# Designing a minibinder against an Actinomycetes head decoration protein

Target, a head decoration protein from Actinomycetes: MPVMEGTRGLKEARGEYDFAVDGGAVGTIVLRSAPGDSNGNDIPNGSLIMGGYIEVDTIPTSGGAATIAVASEGAGDLQTAAAISGPPWSTTGRKAITPVFTAATGVKTTARRNLAIAVATAALTAGKFRVVVFYR

Starting minibinder: SNMSKRERRQMKRHKRNALKEIRKKGITTVEGAFKLIGKMMVSLPERLQMFVVDFMMDLIGKSFEEVIKEIERVIQ

Here is the predicted structure of the unmutated complex.
């Protein structure tokens, strides 16, 4: 896969969640790669994650007060645990992840990592969204 | 050489709008400016978001004044 023009080696990882495929059990759910995506959600050791987004297609639901966090290197480092009743989960569309362009808020990987969510408090009963991160 | 003419115009508009918001909100720190830009960029096509990230990563370590000056320079 050729490097995109003008990105200067910036790379992308994508992870997909769909309740109909992945279920909604409390615990960690490792996000799936998009079909045919050669880069997947596999982020090399020593990468610096410095931007990206969550895109909600179907708002997640639960029988209780579920929370979802998004992580790669450490718990909630891309999005701290947040109730599905509020941002970023409660509306469709794109929402920025926490790491932005500074050394203080970037996420540096210390091993080969993927993208995952942590479901807590109650299981999900629906939802569809993706996580896209940019890294060097 | 890497962005189309249309993409360059869209990028300039994005940077101009970001500078306006920085000033409107009274942001005077690099951290504040970077967080605002990171939030604003998600509405752009993914390709342009990657250009924003590349531009801003070259500004890591610079003072707030240097960041603003560089943004002003590229929107000319």
């Amino acid at each position: 896969m050729p490097v995109m023009e003008g990105t200067r080696g910036l790379k992308e990882a994508r992870g997909e969640y769909d309740f109909a495929v992945d279920g909604g059990a409390v615990g960690t759910i490792v996000l799936r790669s998009a079909p045919g995506d050669s880069n997947g959600n596999d982020i090399p050791n020593g990468s610096l994650i410095m931007g990206g987004y969550i895109e909600v297609d179907t708002i997640p639901t639960s029988g209780g007060a579920a929370t979802i966090a998004v992580a790669s290197e450490g718990a909630g480092d891309l999005q701290t645990a947040a109730a599905i009743s509020g941002p970023p989960w409660s509306t469709t569309g794109r929402k920025a992840i926490t790491p932005v362009f500074t050394a203080a808020t970037g996420v540096k990987t210390t091993a080969r990592r993927n993208l995952a969510i942590a479901v807590a408090t109650a299981a999900l009963t629906a939802g569809k969204f993706r996580v896209v991160v940019f890294y060097r | 050489s890497n962005m189309s003419k249309r993409e360059r115009r869209q990028m300039k508009r994005h940077k101009r709008n970001a500078l306006k918001e920085i000033r409107k909100k009274g942001i005077t720190t690099v951290e504040g400016a970077f967080k605002l830009i990171g939030k604003m960029m998600v509405s752009l096509p993914e390709r342009l978001q990657m250009f924003v990230v590349d531009f801003m990563m070259d500004l890591i370590g610079k003072s707030f004044e240097e960041v603003i000056k560089e943004i002003e320079r590229v929107i000319q």

All structures and effects on binding described here come from computation, and none has been measured.

Design 1. Glu46→Tyr + Asp54→Tyr, both in binder helix 3, is strongly disfavored by the calculation relative to the starting design, our first reference. Glu46 forms a salt bridge with target Arg14 and rests against target Phe134, while Asp54 only grazes the target. Losing the charge pair may matter, but the variant cannot be placed reliably, so its contacts are unknown.

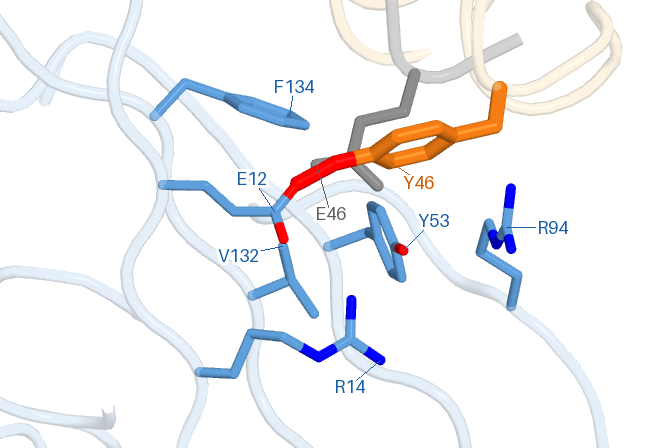
Glu46→Tyr near target Glu12, Arg14 and Phe134, with the old side chain gray, the new one orange and target residues blue. In every panel, a dashed line is a polar contact in that particular model; the description keeps to bonds found in a majority of the models.

Design 2. With Pro45→Ser + Gln49→Met, predicted affinity is higher, and this becomes the reference. Loop position 45 makes no lasting contact either way. In helix 3, Met49 keeps glutamine's contacts with target Tyr53 and Phe134 and adds target Arg94. A flexible nonpolar chain plausibly suits this aromatic patch, although the two substitutions are not tested separately.

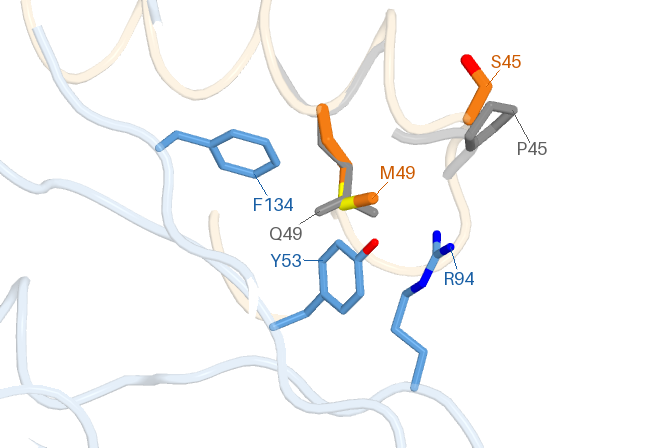
Pro45→Ser + Gln49→Met, with target Tyr53, Arg94 and Phe134.

Design 3. Val52→Leu + Val53→Tyr is expected to give a weaker binder. In helix 3, position 52 stays off the target, while Val53 sits against target Leu10, Met50 and Phe134. Tyrosine keeps these, adds target Gly51 and Phe101, and hydrogen-bonds to the target Met50 backbone. However, binder Met57 loses target Leu48, so the ring may disturb neighboring packing.

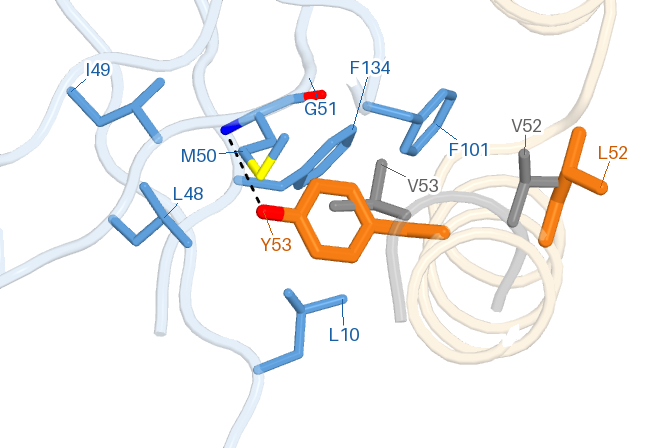
Val52→Leu + Val53→Tyr, with target Leu10, Met50, Phe101 and Phe134.

Design 4. Asn2→Gly + Glu70→Phe is predicted to be very harmful. Neither original residue, in the N-terminal loop and helix 4 respectively, steadily touches the target, and no dependable complex emerges. The contacts do not explain this result.

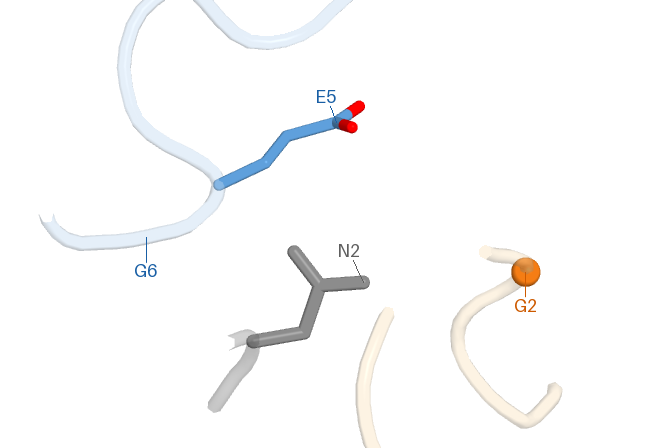
Asn2→Gly, overlaid on the reference pose near target Glu5 and Gly6.

Design 5. Val53→Arg + Asp58→Gln is computed to be unfavorable. Arg53 trades target Met50 for Phe101, and Gln58, further along helix 3, gives up salt bridges to target Arg8 and Arg136. The binder shifts, and its Met49 loses target Phe134. A charge in a nonpolar patch is one plausible cause.

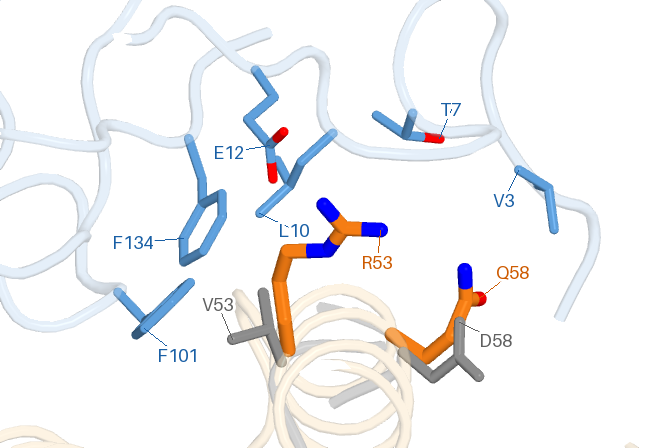
Val53→Arg + Asp58→Gln near target Leu10, Phe101 and Phe134, with the old binder overlaid on the new pose.

Design 6. For Phe51→Ile + Met57→Val, both in helix 3, predicted affinity is much lower. Phe51 has no stable contact, but Met57 reaches target Leu10, Leu48, Met50, Tyr135 and Arg136. A short, branched valine probably cannot span that surface, though the variant yields no trustworthy structure to check.

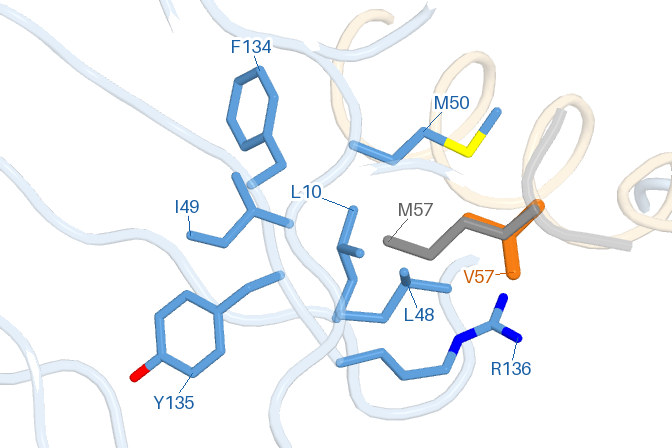
Met57→Val, overlaid on the reference pose near target Leu10, Leu48, Met50 and Arg136.

Design 7. Val53→Phe + Asp54→Gln is strongly disfavored by the calculation, and its binding mode is unresolved. In the reference, Asp54 lies against target Leu10 and pairs with target Arg136. Removing that charge, crowding position 53, or both could be responsible.

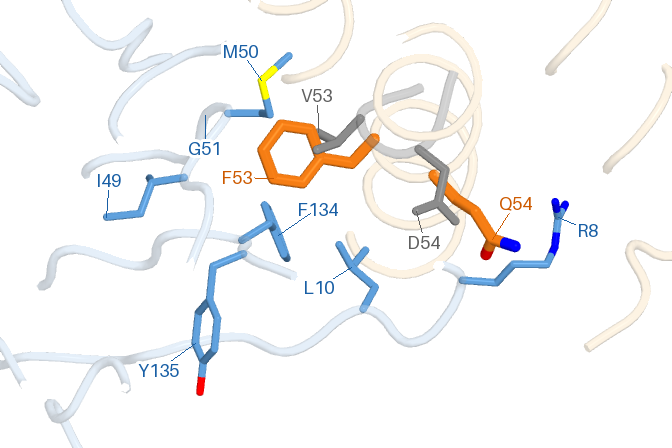
Val53→Phe + Asp54→Gln, with target Arg8, Leu10, Met50 and Phe134.

Design 8. Lys20→Arg + Gly38→Gln is predicted to be helpful, and both are carried into the new reference. Position 20, in helix 1, stays clear of the target. In helix 2, Gly38 only brushes target Ala96, whereas Gln38 skims a wider area including target Met50, Gly51 and Pro99. Binder Phe34 also gains target Ala104, and binder Met50 gains target Lys11. Glutamine may fill a gap, but its contribution is not isolated.

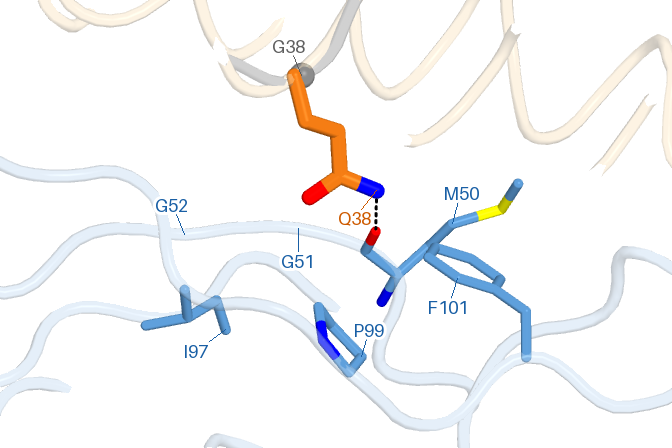
Gly38→Gln, with target Met50, Gly51, Gly52 and Pro99.

Design 9. Phe34→Gly + Met56→Arg lowers predicted affinity. Glycine removes the helix 2 ring that lies against target Met50 and Ala104, and binder Ile60 loses target Thr105. Arg56, in helix 3, keeps target Met50 and adds a hydrogen bond to the target Ala103 backbone. That bond may be too little to repay the lost nonpolar packing.

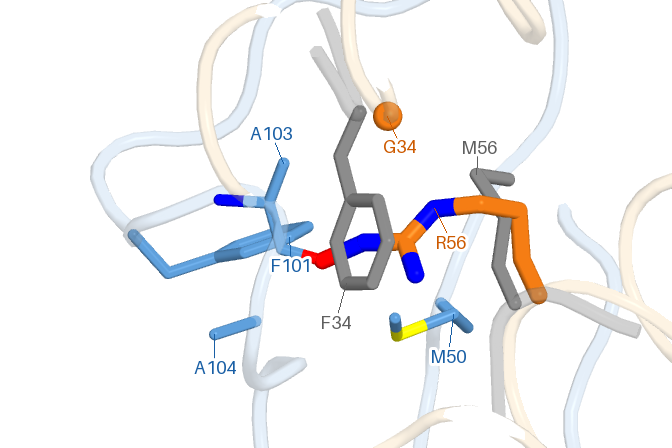
Phe34→Gly + Met56→Arg, with target Met50, Ala103 and Ala104.

Design 10. The Ile60→Tyr variant is expected to be a much weaker binder. Ile60, in a loop, nestles against target Met50 and Thr105. The longer, more polar tyrosine presumably fits poorly there, although the modelled complex is too uncertain to show how.

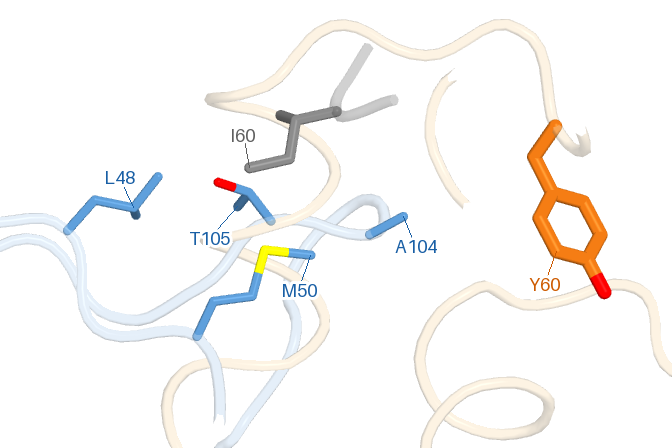
Ile60→Tyr, overlaid on the reference pose near target Met50 and Thr105.

Design 11. Asp58→Gly is predicted to be harmless, with about the same affinity, and the reference is unchanged. The salt bridge to target Arg136 disappears and nothing replaces it. This bridge seems dispensable, perhaps because binder Asp54 also pairs with that arginine.

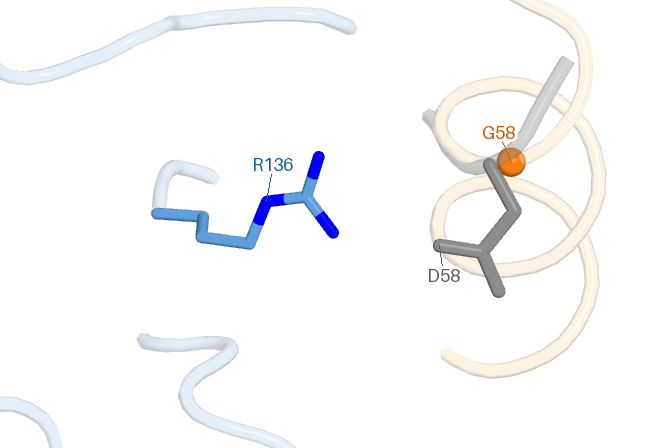
Asp58→Gly, with target Arg136.

Design 12. Gln10→Glu is favored by the calculation and joins the reference. Neither side chain at this helix 1 position makes a persistent target contact, so contacts offer no explanation. Longer-range electrostatics or helix stabilization are possibilities only.

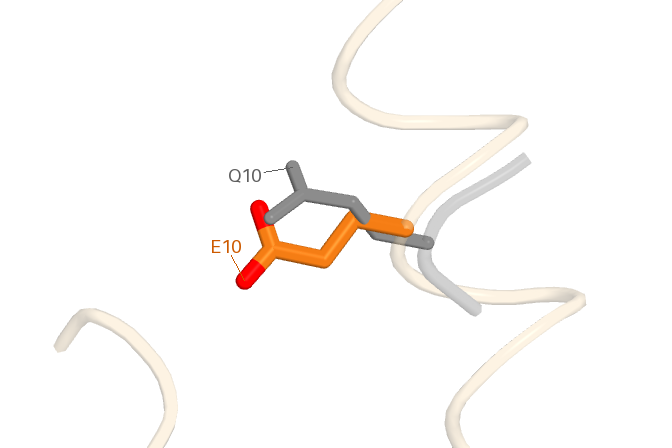
Gln10→Glu, with no target residue close enough to draw.

Design 13. Arg47→Pro + Asp58→Leu is computed to be unfavorable. Arg47, early in helix 3, has no steady partner on the target, and proline merely grazes target Thr7. Leu58 loses the bridge to target Arg136, but design 11 tolerates that loss. The cost more likely comes from proline's backbone constraints or from an exposed leucine.

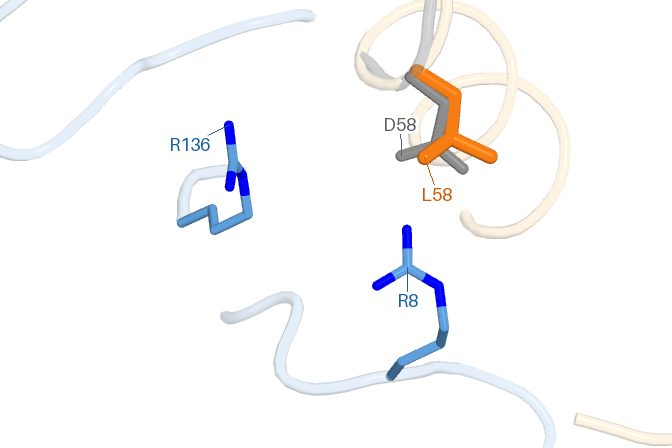
Asp58→Leu, with target Arg8 and Arg136.

Design 14. With Glu46→Trp, predicted affinity is far lower. Despite lying near the like charge of target Glu12, Glu46 makes a salt bridge to target Arg14, a hydrogen bond to target Tyr53 and a contact with target Phe134. Tryptophan exchanges these for contacts with target Met4 and Glu12, including a hydrogen bond to the latter. This single substitution suggests that the carboxylate's partners matter, consistent with design 1.

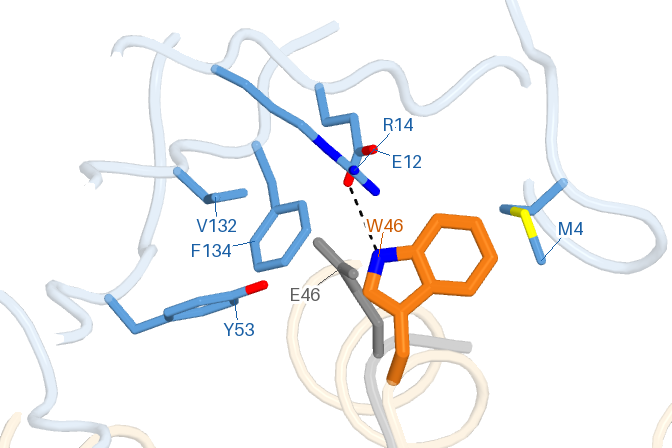
Glu46→Trp, with target Met4, Glu12, Arg14, Tyr53 and Phe134.

Design 15. Lys35→Arg + Gln38→Ala, both in helix 2, is predicted to be very harmful. In the reference, Lys35 lies along target Val100 and Ala103 and hydrogen-bonds to the Val100 backbone, while Gln38 now bonds to the backbone of target Gly51. Arg35 scarcely reaches target Thr98, and Ala38 contacts target Phe101. Both backbone bonds vanish, which may explain the drop, though their shares cannot be separated.

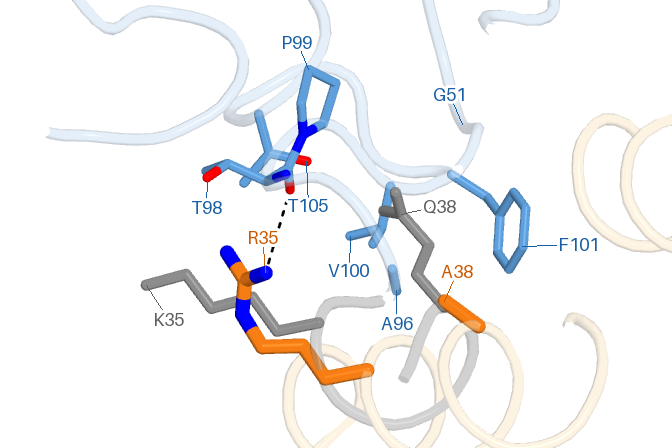
Lys35→Arg + Gln38→Ala, with target Gly51, Thr98, Val100 and Phe101.

Design 16. Leu44→Pro + Asp54→Val is heavily disfavored by the calculation, which finds no convincing placement for the binder. Loop residue Leu44 only lightly meets target Arg94, while Asp54 engages target Leu10 and Arg136. Valine cannot keep the salt bridge, and proline may distort the loop leading into helix 3.

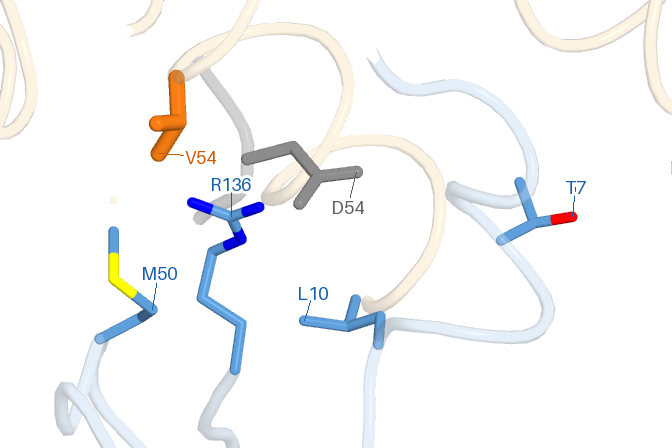
Asp54→Val, with target Leu10 and Arg136.

Design 17. Val53→Ile is expected to give a weaker binder. Isoleucine retains target Leu10, Met50 and Phe134 and adds target Gly51. Meanwhile, binder Gln38 switches its hydrogen bond from the backbone of target Gly51 to that of target Met50, and binder Phe34 and Lys35 lose target Ala103. Even one extra carbon appears to unsettle the contacts of helix 2.

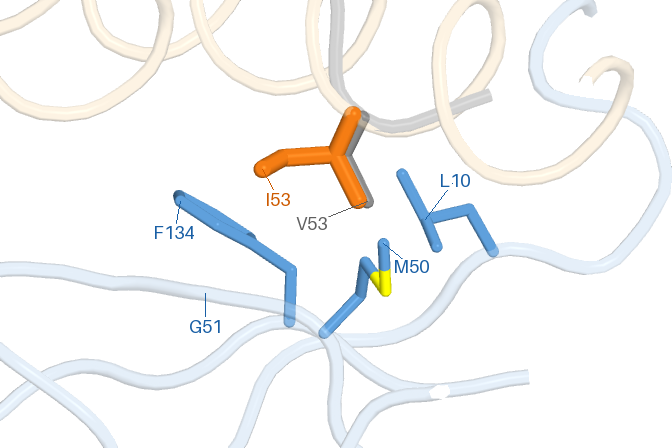
Val53→Ile, with target Leu10, Met50, Gly51 and Phe134.

The best design overall is design 12, which carries Gln10→Glu + Lys20→Arg + Gly38→Gln + Pro45→Ser + Gln49→Met. Its predicted affinity is much higher than that of the start, and its interface is modelled with confidence.

Final sequence: SNMSKRERREMKRHKRNALREIRKKGITTVEGAFKLIQKMMVSLSERLMMFVVDFMMDLIGKSFEEVIKEIERVIQ

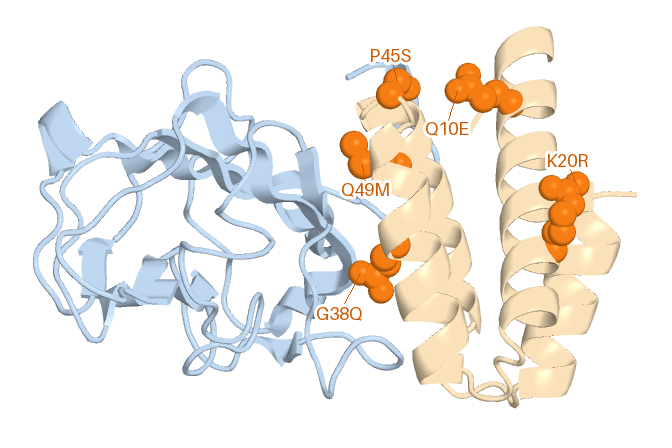
The final complex, with the target pale blue, the binder pale orange and side chains that differ from the start as orange spheres.

For this target, the predictions favor a nonpolar face built from binder helices 2 and 3. Methionines at binder positions 49, 50 and 57 together cover target Leu10, Leu48, Tyr53 and Phe134, while binder Phe34, Met56 and Ile60 gather around target Met50. Binder position 53 does best with a small valine: all four designs with a larger residue there are disfavored, although only isoleucine is tested alone.

Around this face, the predictions favor a glutamate at binder position 46 for target Arg14 and Tyr53. With evidence only from paired substitutions, they also favor Asp54 for target Arg136, and Lys35 and Gln38 for the target backbone. Binder Glu10 helps without a steady contact, whereas the Asp58 salt bridge appears optional. The calculations argue against bulky aromatics at binder positions 46, 53 and 60 and, more tentatively, against shortening Phe34 or Met57.